# Side-chain swaps in a minibinder against ribosomal protein L22

The site on 50S ribosomal protein L22 from Spirochaetota posed a mixed chemical problem. Hydrophobic side chains on its strands lay among charged ones, while the adjoining helix offered mostly polar groups. A binder had to cover the first surface and complement the second without stranding a charge or a hydrogen-bonding group. All structures and binding effects described here were obtained solely by computation.

Target sequence: MKSRAIEKFIRVSQSKVLRYSREIPPGTLLNDAINRLTFINTKGAKVVKKALESAKANMINIATTHNIDVDDSTFTVEKVSVLKAPSYRRLRPRGRGHADIIQKRNSHIVVEVSDERSKKGEARGN

Starting binder: MSPEDRRQLRILLRFKLEANQENRENLAIIRRRIAASGGARRARFERVERTDLRLIAKRERGIAEIRAMLAQ

Co-folded model of the target and the binder:
């Protein structure tokens, strides 16, 4: 079964998350990646872990839809991409003819997962 | 917004559009499974349907936000 992906909005800057994408080279087993991030107690690692867990659930749901028997122990991570999300600009009133612009840095995590070892159950048509 | 920020938003937009099309195709399949099923099997497929609907709706909101930002 080919790549399945999930994207998540996160309230963490791209740079703070990118280091954890390098801890997960392409082909890493999905459950190993999740376990590895479980031991890293930072916000960046936690949000990557949650994205990986969401991708696992999505793969299982797609397999169920297609009546494919899958074992999540064979899922592999093909890519973890971190993209900048739109910054929210907010004017902070100062009351002196000035307004500060506050910029909140956000990101999207895109995770692509594959299962080339999955078995296809015996299915009729569609 | 910078040219690089625009590029990254366009990449994300394309990904969200493709993911939603994939989920809509799966939704059509799961609905046929639901119609042909009963009992626990039907309940399992109905849970998958609800998940697909939530994902699609969430992505539509994100798509609209990105399009609004790109129009500025």
């Amino acid at each position: 079964m080919k790549s399945r992906a999930i994207e998540k909005f996160i309230r963490v800057s791209q740079s703070k998350v990118l280091r954890y994408s390098r801890e997960i080279p392409p082909g890493t087993l999905l459950n190993d990646a999740i376990n590895r991030l479980t031991f890293i107690n930072t916000k960046g690692a936690k949000v990557v872990k949650k994205a990986l867990e969401s991708a696992k659930a999505n793969m299982i749901n797609i397999a169920t839809t297609h009546n494919i028997d899958v074992d999540d122990s064979t899922f592999t991570v093909e890519k973890v991409s971190v993209l900048k999300a739109p910054s929210y600009r907010r004017l902070r009133p100062r009351g002196r003819g000035h307004a500060d612009i506050i910029q909140k840095r956000n990101s999207h995590i895109v995770v692509e997962v594959s299962d080339e070892r999955s078995k296809k159950g015996e299915a009729r048509g569609n | 917004m910078s040219p690089e920020d625009r590029r990254q938003l366009r990449i994300l937009l394309r990904f969200k559009l493709e993911a939603n099309q994939e989920n809509r195709e799966n939704l059509a399949i799961i609905r046929r499974r639901i119609a042909a099923s009963g009992g626990a099997r039907r309940a399992r497929f109905e849970r998958v349907e609800r998940t697909d609907l939530r994902l699609i709706a969430k992505r539509e909101r994100g798509i609209a936000e990105i399009r609004a930002m790109l129009a500025q």

The 72-residue binder had two helices. The first ran from the target's strands to its helix, and the second added contacts with that helix and with the target's Glu7. Each mutant was made from, and compared with, the working design, initially the starting binder.

## Isoleucine 30 to lysine, arginine 32 to asparagine and arginine 33 to leucine

These swaps left a weaker predicted binder, with no reliable pose. In the first helix, Ile30 had rested against the target's Thr65 and Arg33 had hydrogen-bonded to that residue's backbone, while Arg32 had no steady partner. A leucine side chain cannot donate that bond, although its share of the loss was not isolated.

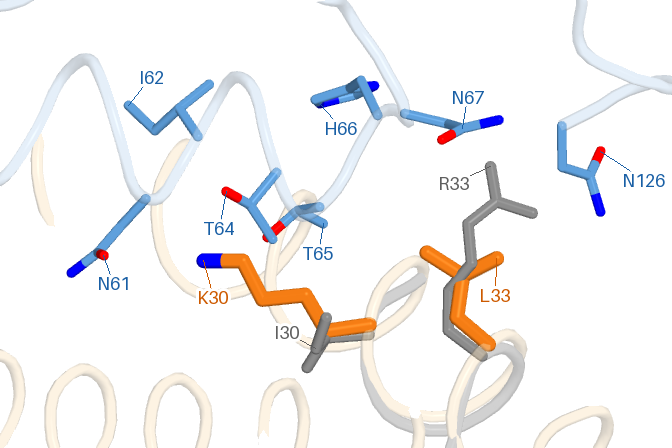
Arginine 33 to leucine and isoleucine 30 to lysine, overlaid on the earlier pose near the target's Thr65 and His66, with old side chains gray, new ones orange and target residues blue. These views use one predicted model apiece and draw its polar contacts as dashes; the text goes by what most predictions agree on, which may be fewer bonds.

## Arginine 33 to glycine

With this swap alone, predicted binding suffered, and the binder could not be placed with confidence. Glycine removed the side chain that had reached the target's Thr65 backbone, suggesting that this hydrogen bond helped anchor the binder. Glycine also tends to destabilize helices, which may have contributed.

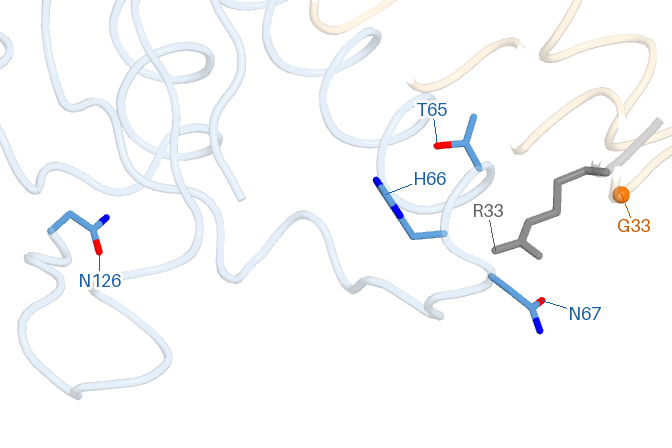
Arginine 33 to glycine, with the target's Thr65, His66 and Asn67.

## Isoleucine 11 to lysine, phenylalanine 15 to threonine and arginine 33 to isoleucine

This mutant was predicted to bind less strongly, and its position was uncertain. Ile11 and Phe15 of the first helix had covered the target's strand residues Leu83 and Val110, respectively. The swaps made that hydrophobic face more polar and also removed the donor at position 33, so either change could have been responsible.

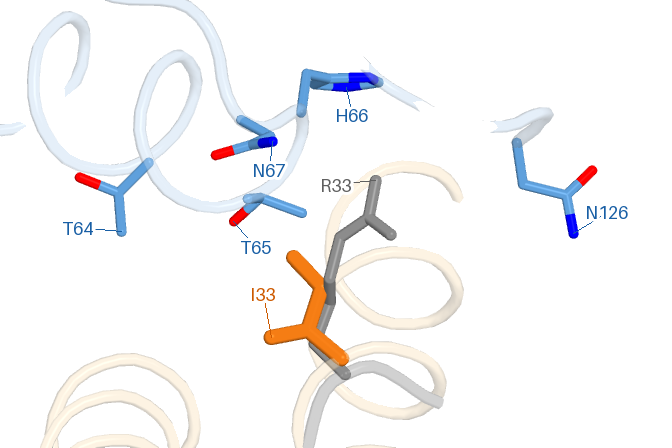
Arginine 33 to isoleucine, overlaid on the earlier pose beside the target's Thr65 and His66.

## Leucine 12 to phenylalanine and isoleucine 30 to threonine

When this pair was tried, modelled binding dropped and no dependable pose emerged. Leu12, in the first helix, had nestled against the target's Leu83 and His108, where a rigid ring may have fitted poorly. Threonine also offered less nonpolar surface than Ile30 to the target's Thr65.

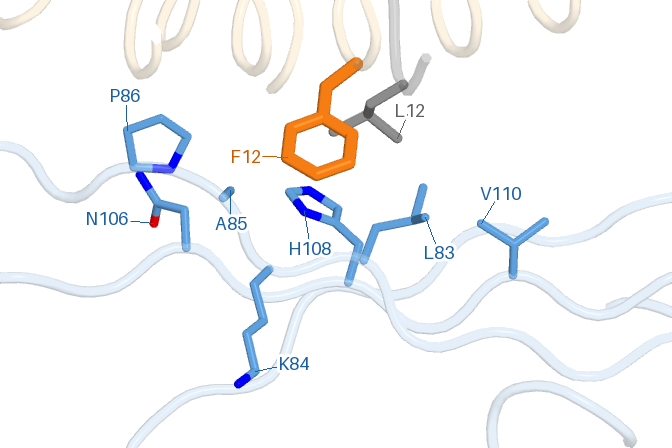
Leucine 12 to phenylalanine, with the target's Leu83, His108 and Val110.

## Arginine 44 to glutamate

The swap left an about equally good predicted binder and was not retained. On the second helix, glutamate leaned on the target's Thr64 as arginine had, suggesting that charge mattered little there. Elsewhere, the binder's Arg41 gained a hydrogen bond to the target's Asn67, and Leu9 and Met69 reached the target's Ala85 and Tyr88, while Gln8 lay less snugly against the target's Lys84.

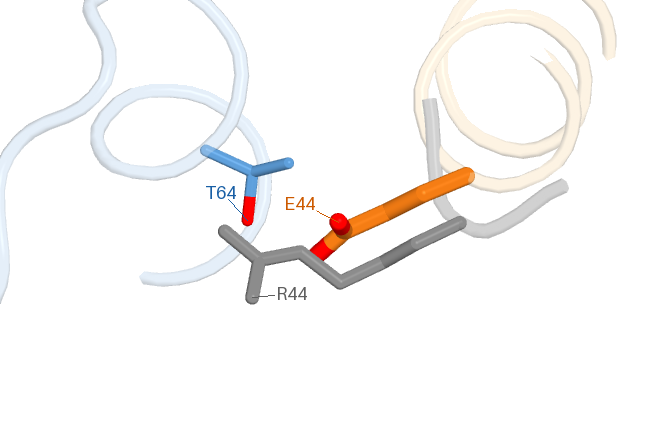
Arginine 44 to glutamate, beside the target's Thr64.

## Leucine 12 to valine, phenylalanine 15 to lysine and arginine 44 to tryptophan

For this combination, predicted binding suffered, and the arrangement of the complex was unresolved. Valine shortened the side chain facing the target's Leu83 and His108, and lysine put a charge where Phe15 had met the target's Val110. Poorer hydrophobic coverage was a plausible cause, though the bulky tryptophan replacing the Thr64 contact could not be excluded.

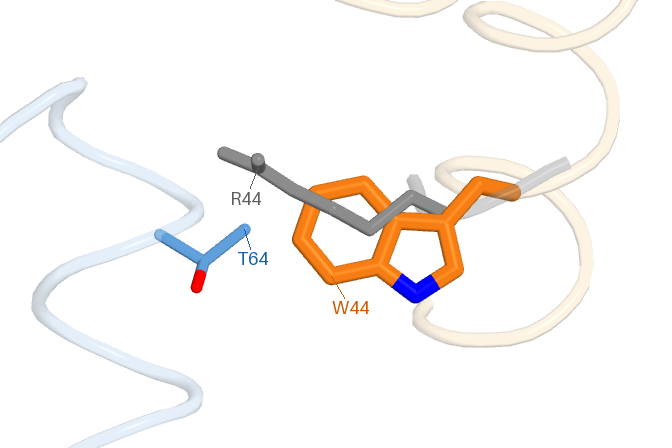
Arginine 44 to tryptophan, overlaid on the earlier pose beside the target's Thr64.

## Arginine 33 to lysine and methionine 69 to glutamine

This mutant was expected to bind about as strongly, and the working design was unchanged. Lys33 preserved the hydrogen bond to the target's Thr65 backbone, as befits another long, positive donor. Gln69, late in the second helix, only grazed the target's Pro86, as methionine had. The binder's Gln8 lost its hydrogen bond to the target's Lys84 backbone without evident net cost.

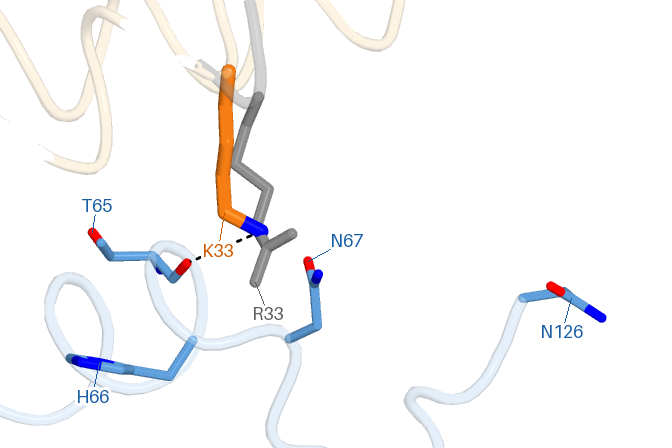
Arginine 33 to lysine, with the target's Thr65 and His66.

## Glutamine 8 to tyrosine and arginine 44 to leucine

With these swaps, modelled binding fell and the pose became unreliable. Gln8, early in the first helix, had lain against the target's Lys84 and hydrogen-bonded to its backbone. Tyrosine's distant hydroxyl may have been unable to reproduce that geometry. Leucine simultaneously replaced the arginine touching the target's Thr64, so the cause remained ambiguous.

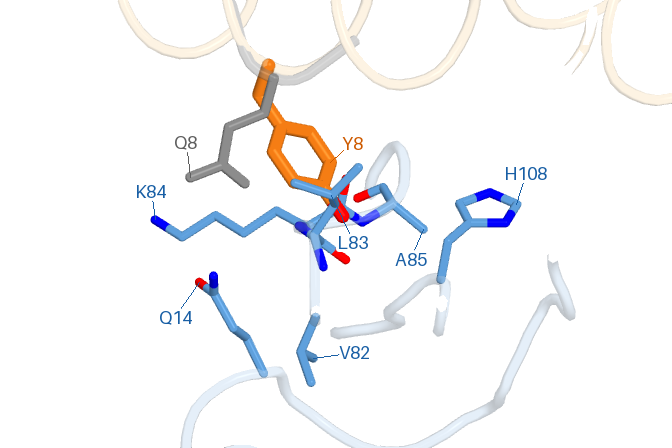
Glutamine 8 to tyrosine, overlaid on the earlier pose near the target's Leu83 and Lys84.

## Glutamine 8 to tyrosine and arginine 33 to isoleucine

The pair left a weaker predicted binder with no settled placement. Both original side chains had hydrogen-bonded to target backbone, Gln8 at Lys84 and Arg33 at Thr65. The swaps therefore probably disturbed attachments at both ends of the first helix.

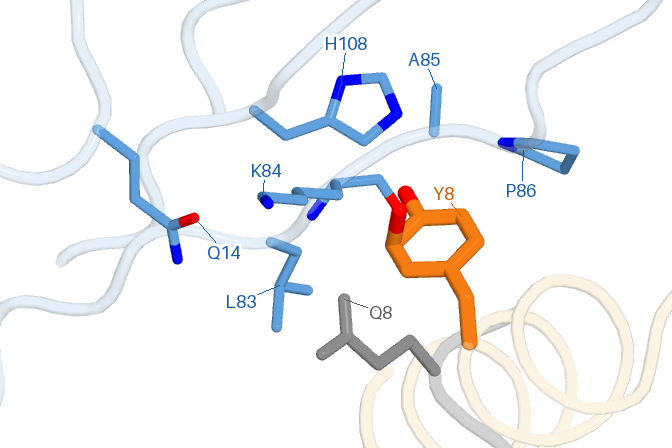
Glutamine 8 to tyrosine, with the target's Leu83, Lys84 and Ala85.

## Leucine 12 to tyrosine, glutamate 22 to asparagine and arginine 59 to tyrosine

Predicted binding suffered with these swaps, and no trustworthy pose was found. Glu22 on the first helix had formed a salt bridge with the target's Arg4, and Arg59 on the second with the target's Glu7. Neutral replacements could not maintain those pairings, and Tyr12 may have crowded the target's Leu83 and His108.

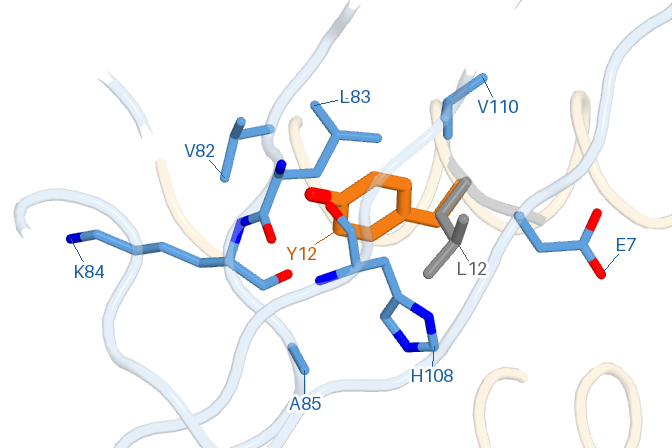
Leucine 12 to tyrosine, overlaid on the earlier pose near the target's Leu83, His108 and Val110.

## Leucine 55 to glutamine

This mutant was predicted to bind far more strongly, and it became the working design. Leu55, on the second helix, had scarcely reached the target's Asn58, whereas glutamine hydrogen-bonded to it. An amide apparently suited this polar neighbor better than a hydrocarbon did. The binder's Gln8 also gained contact with the target's Leu83.

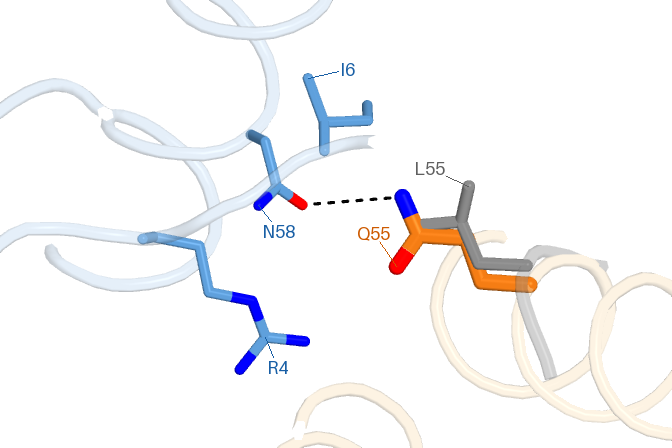
Leucine 55 to glutamine, with the target's Asn58, Arg4 and Ile6.

## Leucine 12 to phenylalanine, asparagine 26 to aspartate and arginine 44 to valine

When these swaps were tried, modelled binding dropped sharply and the pose was no longer credible. In the working design, Leu12 touched the target's Glu7, Leu83 and His108, and Arg44 touched its Thr64. Asn26, on the first helix, met the target's Thr65 and hydrogen-bonded to its His66. Losing that amide or enlarging position 12 might have mattered, but no swap was isolated.

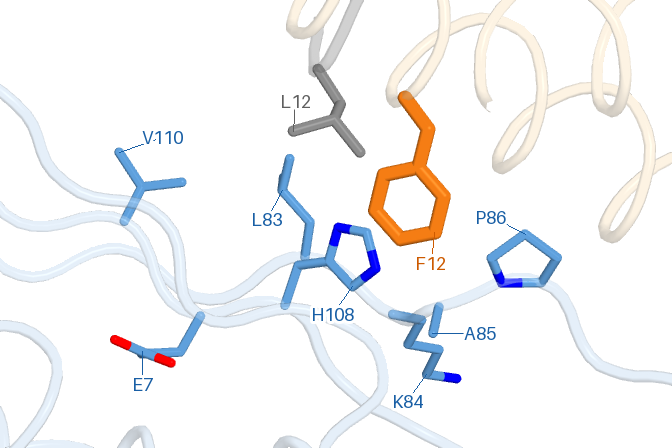
Leucine 12 to phenylalanine, with the target's Glu7, Leu83 and His108.

## Leucine 9 to valine, phenylalanine 15 to tryptophan and arginine 59 to glutamate

These swaps left a much weaker predicted binder whose placement was doubtful. Arg59 had paired with the target's Glu7, despite lying near its like-charged Arg4, and glutamate would be expected to repel Glu7. On the first helix, valine shortened the side chain that had met the target's Pro86, and tryptophan enlarged the one over its Val110.

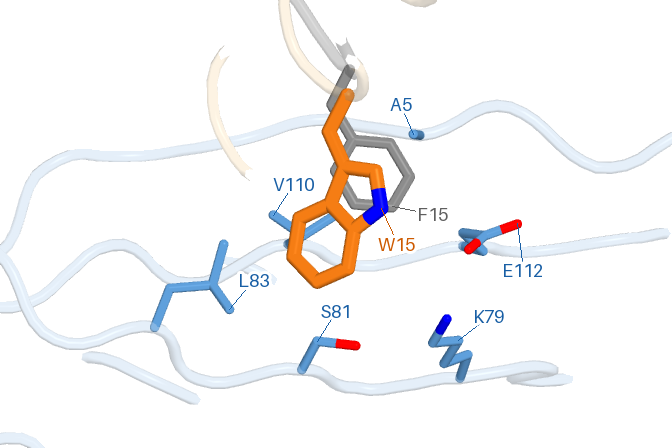
Phenylalanine 15 to tryptophan, overlaid on the earlier pose near the target's Leu83 and Val110.

## Lysine 16 to tyrosine

With this first-helix swap, predicted binding suffered greatly. Lys16 had formed a salt bridge with the target's Glu7. Tyrosine instead lay against the target's Ile6 and His108, hydrogen-bonding to the latter, and the pose shifted. The binder's Asp5 and Phe15 reached the target's Pro86 and Leu83, but Leu12 and Arg59 lost close contact with the target's Glu7, as did Arg33 with its Thr65. In this setting, the new contacts apparently did not repay those losses.

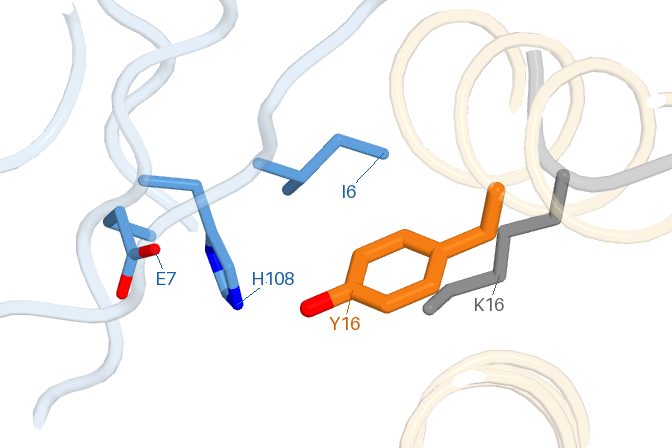
Lysine 16 to tyrosine, with the target's Ile6, Glu7 and His108.

## Glutamate 22 to lysine

This mutant was predicted to bind far less strongly, and it had no well-defined pose. Glu22 had formed a salt bridge with the target's Arg4. With the binder in that position, lysine would have turned an attraction into a repulsion, the likely reason for the loss.

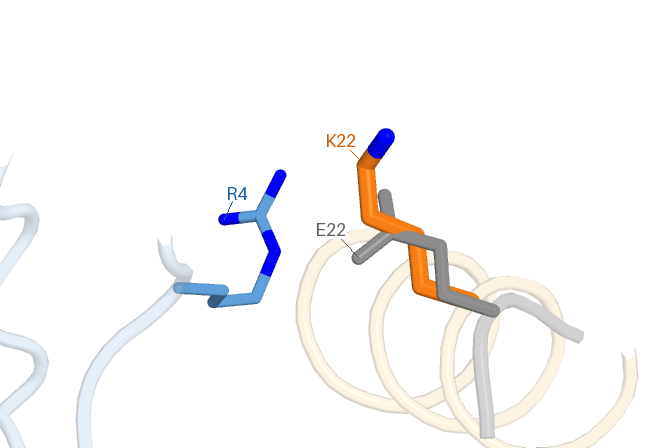
Glutamate 22 to lysine, beside the target's Arg4.

## Glutamine 8 to asparagine, lysine 16 to tyrosine and threonine 51 to serine

When these were combined, modelled binding rose, and all three entered the working design. The shorter Asn8 kept the hydrogen bond to the target's Lys84 backbone and the contact with its Leu83. Tyr16 gave up the salt bridge to the target's Glu7 and lay against its Ile6 and Lys8. On the second helix, Ser51 hydrogen-bonded to the target's Asn61, which threonine had only brushed.

The pose shifted. The binder's Glu4 and Asp5 met the target's Lys84 and Pro86, Leu9 moved from the target's Pro86 to its Phe9, and Leu12 left the target's Glu7 and Leu83. Since Tyr16 alone had been unfavorable, its companions apparently enabled a different fit, though neither could be credited individually.

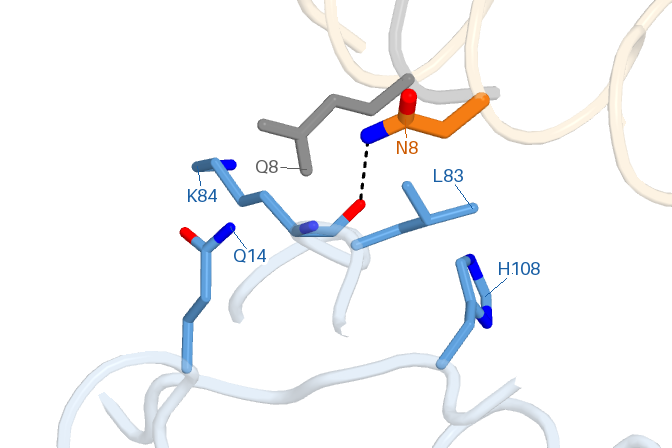
Glutamine 8 to asparagine, with the target's Leu83 and Lys84.

## Phenylalanine 15 to leucine and glutamate 22 to lysine

The pair left a stronger predicted binder and was carried forward. Leu15 retained phenylalanine's contacts with the target's Arg4, Ile6 and Val110. Glu22 by then had no steady partner, so lysine broke no salt bridge of its own, which may explain the contrast with its earlier effect. Lys22 reached Arg124 and Gly125 in the target's tail, and the binder's Asn23 met the target's Asn126, although Glu18 lost a salt bridge to the target's Arg4. The two contributions were not separated.

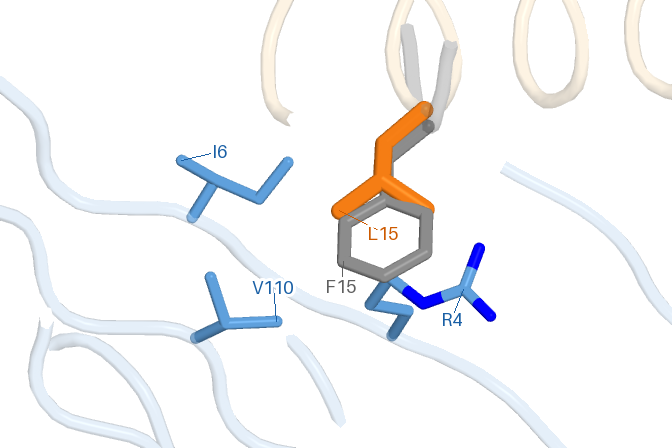
Phenylalanine 15 to leucine, with the target's Arg4, Ile6 and Val110.

## Glutamine 55 to histidine

Predicted binding was essentially unaffected by this swap, and glutamine was kept. Gln55 now made only a glancing contact with the target's Asn58, as did histidine, so there was apparently little to lose. The binder's Leu12 lost contact with the target's Ile6 without evident penalty.

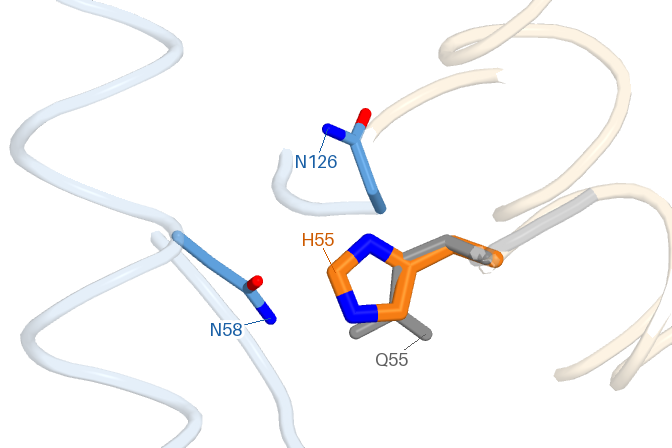
Glutamine 55 to histidine, with the target's Asn58 and Asn126.

## The final design and the target's preferences

The best design carried Asn8, Leu15, Tyr16, Lys22, Ser51 and Gln55. It was predicted to bind far better than the starting binder, with a confidently modelled interface.

Final binder: MSPEDRRNLRILLRLYLEANQKNRENLAIIRRRIAASGGARRARFERVERSDLRQIAKRERGIAEIRAMLAQ

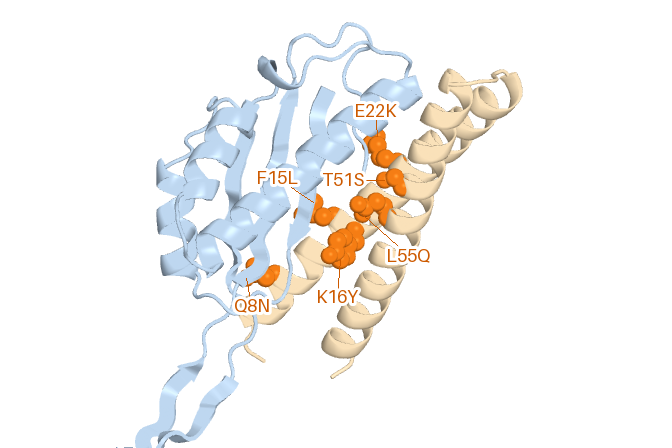
The final complex, with the target pale blue, the binder pale orange and side chains that differ from the start shown as orange spheres.

On the target's strands, the predictions favored moderately sized hydrophobic side chains, with binder Leu12 and Leu15 covering Ile6, His108 and Val110. Every mutant that replaced Leu12, or put threonine, lysine or tryptophan at 15, fared worse, though always alongside other swaps. Nearby, binder Leu9 and Met69 met the target's Phe9, while Asp5 and Glu65 formed salt bridges with the target's Lys84 and Lys8.

Around that patch, the predictions favored well-placed polar groups: an amide at binder position 8 for the target's Lys84 backbone, and arginine or lysine at 33 for its Thr65 backbone. Tyrosine at 8 and glycine or aliphatic residues at 33 appeared only in mutants with weaker predicted binding. Along the target's helix, binder Asn26 and Ser51 bonded to His66 and Asn61, while Ile29, Ile30, Phe45 and Val48 covered Thr64 and Thr65. Glutamine was favored over leucine at 55, although its bond to the target's Asn58 faded in later designs.

Finally, the predictions argued against breaking an engaged salt bridge in isolation. Tyr16 and Lys22 were each strongly unfavorable alone, yet both belonged to the best design, where the shifted binder offered them other partners.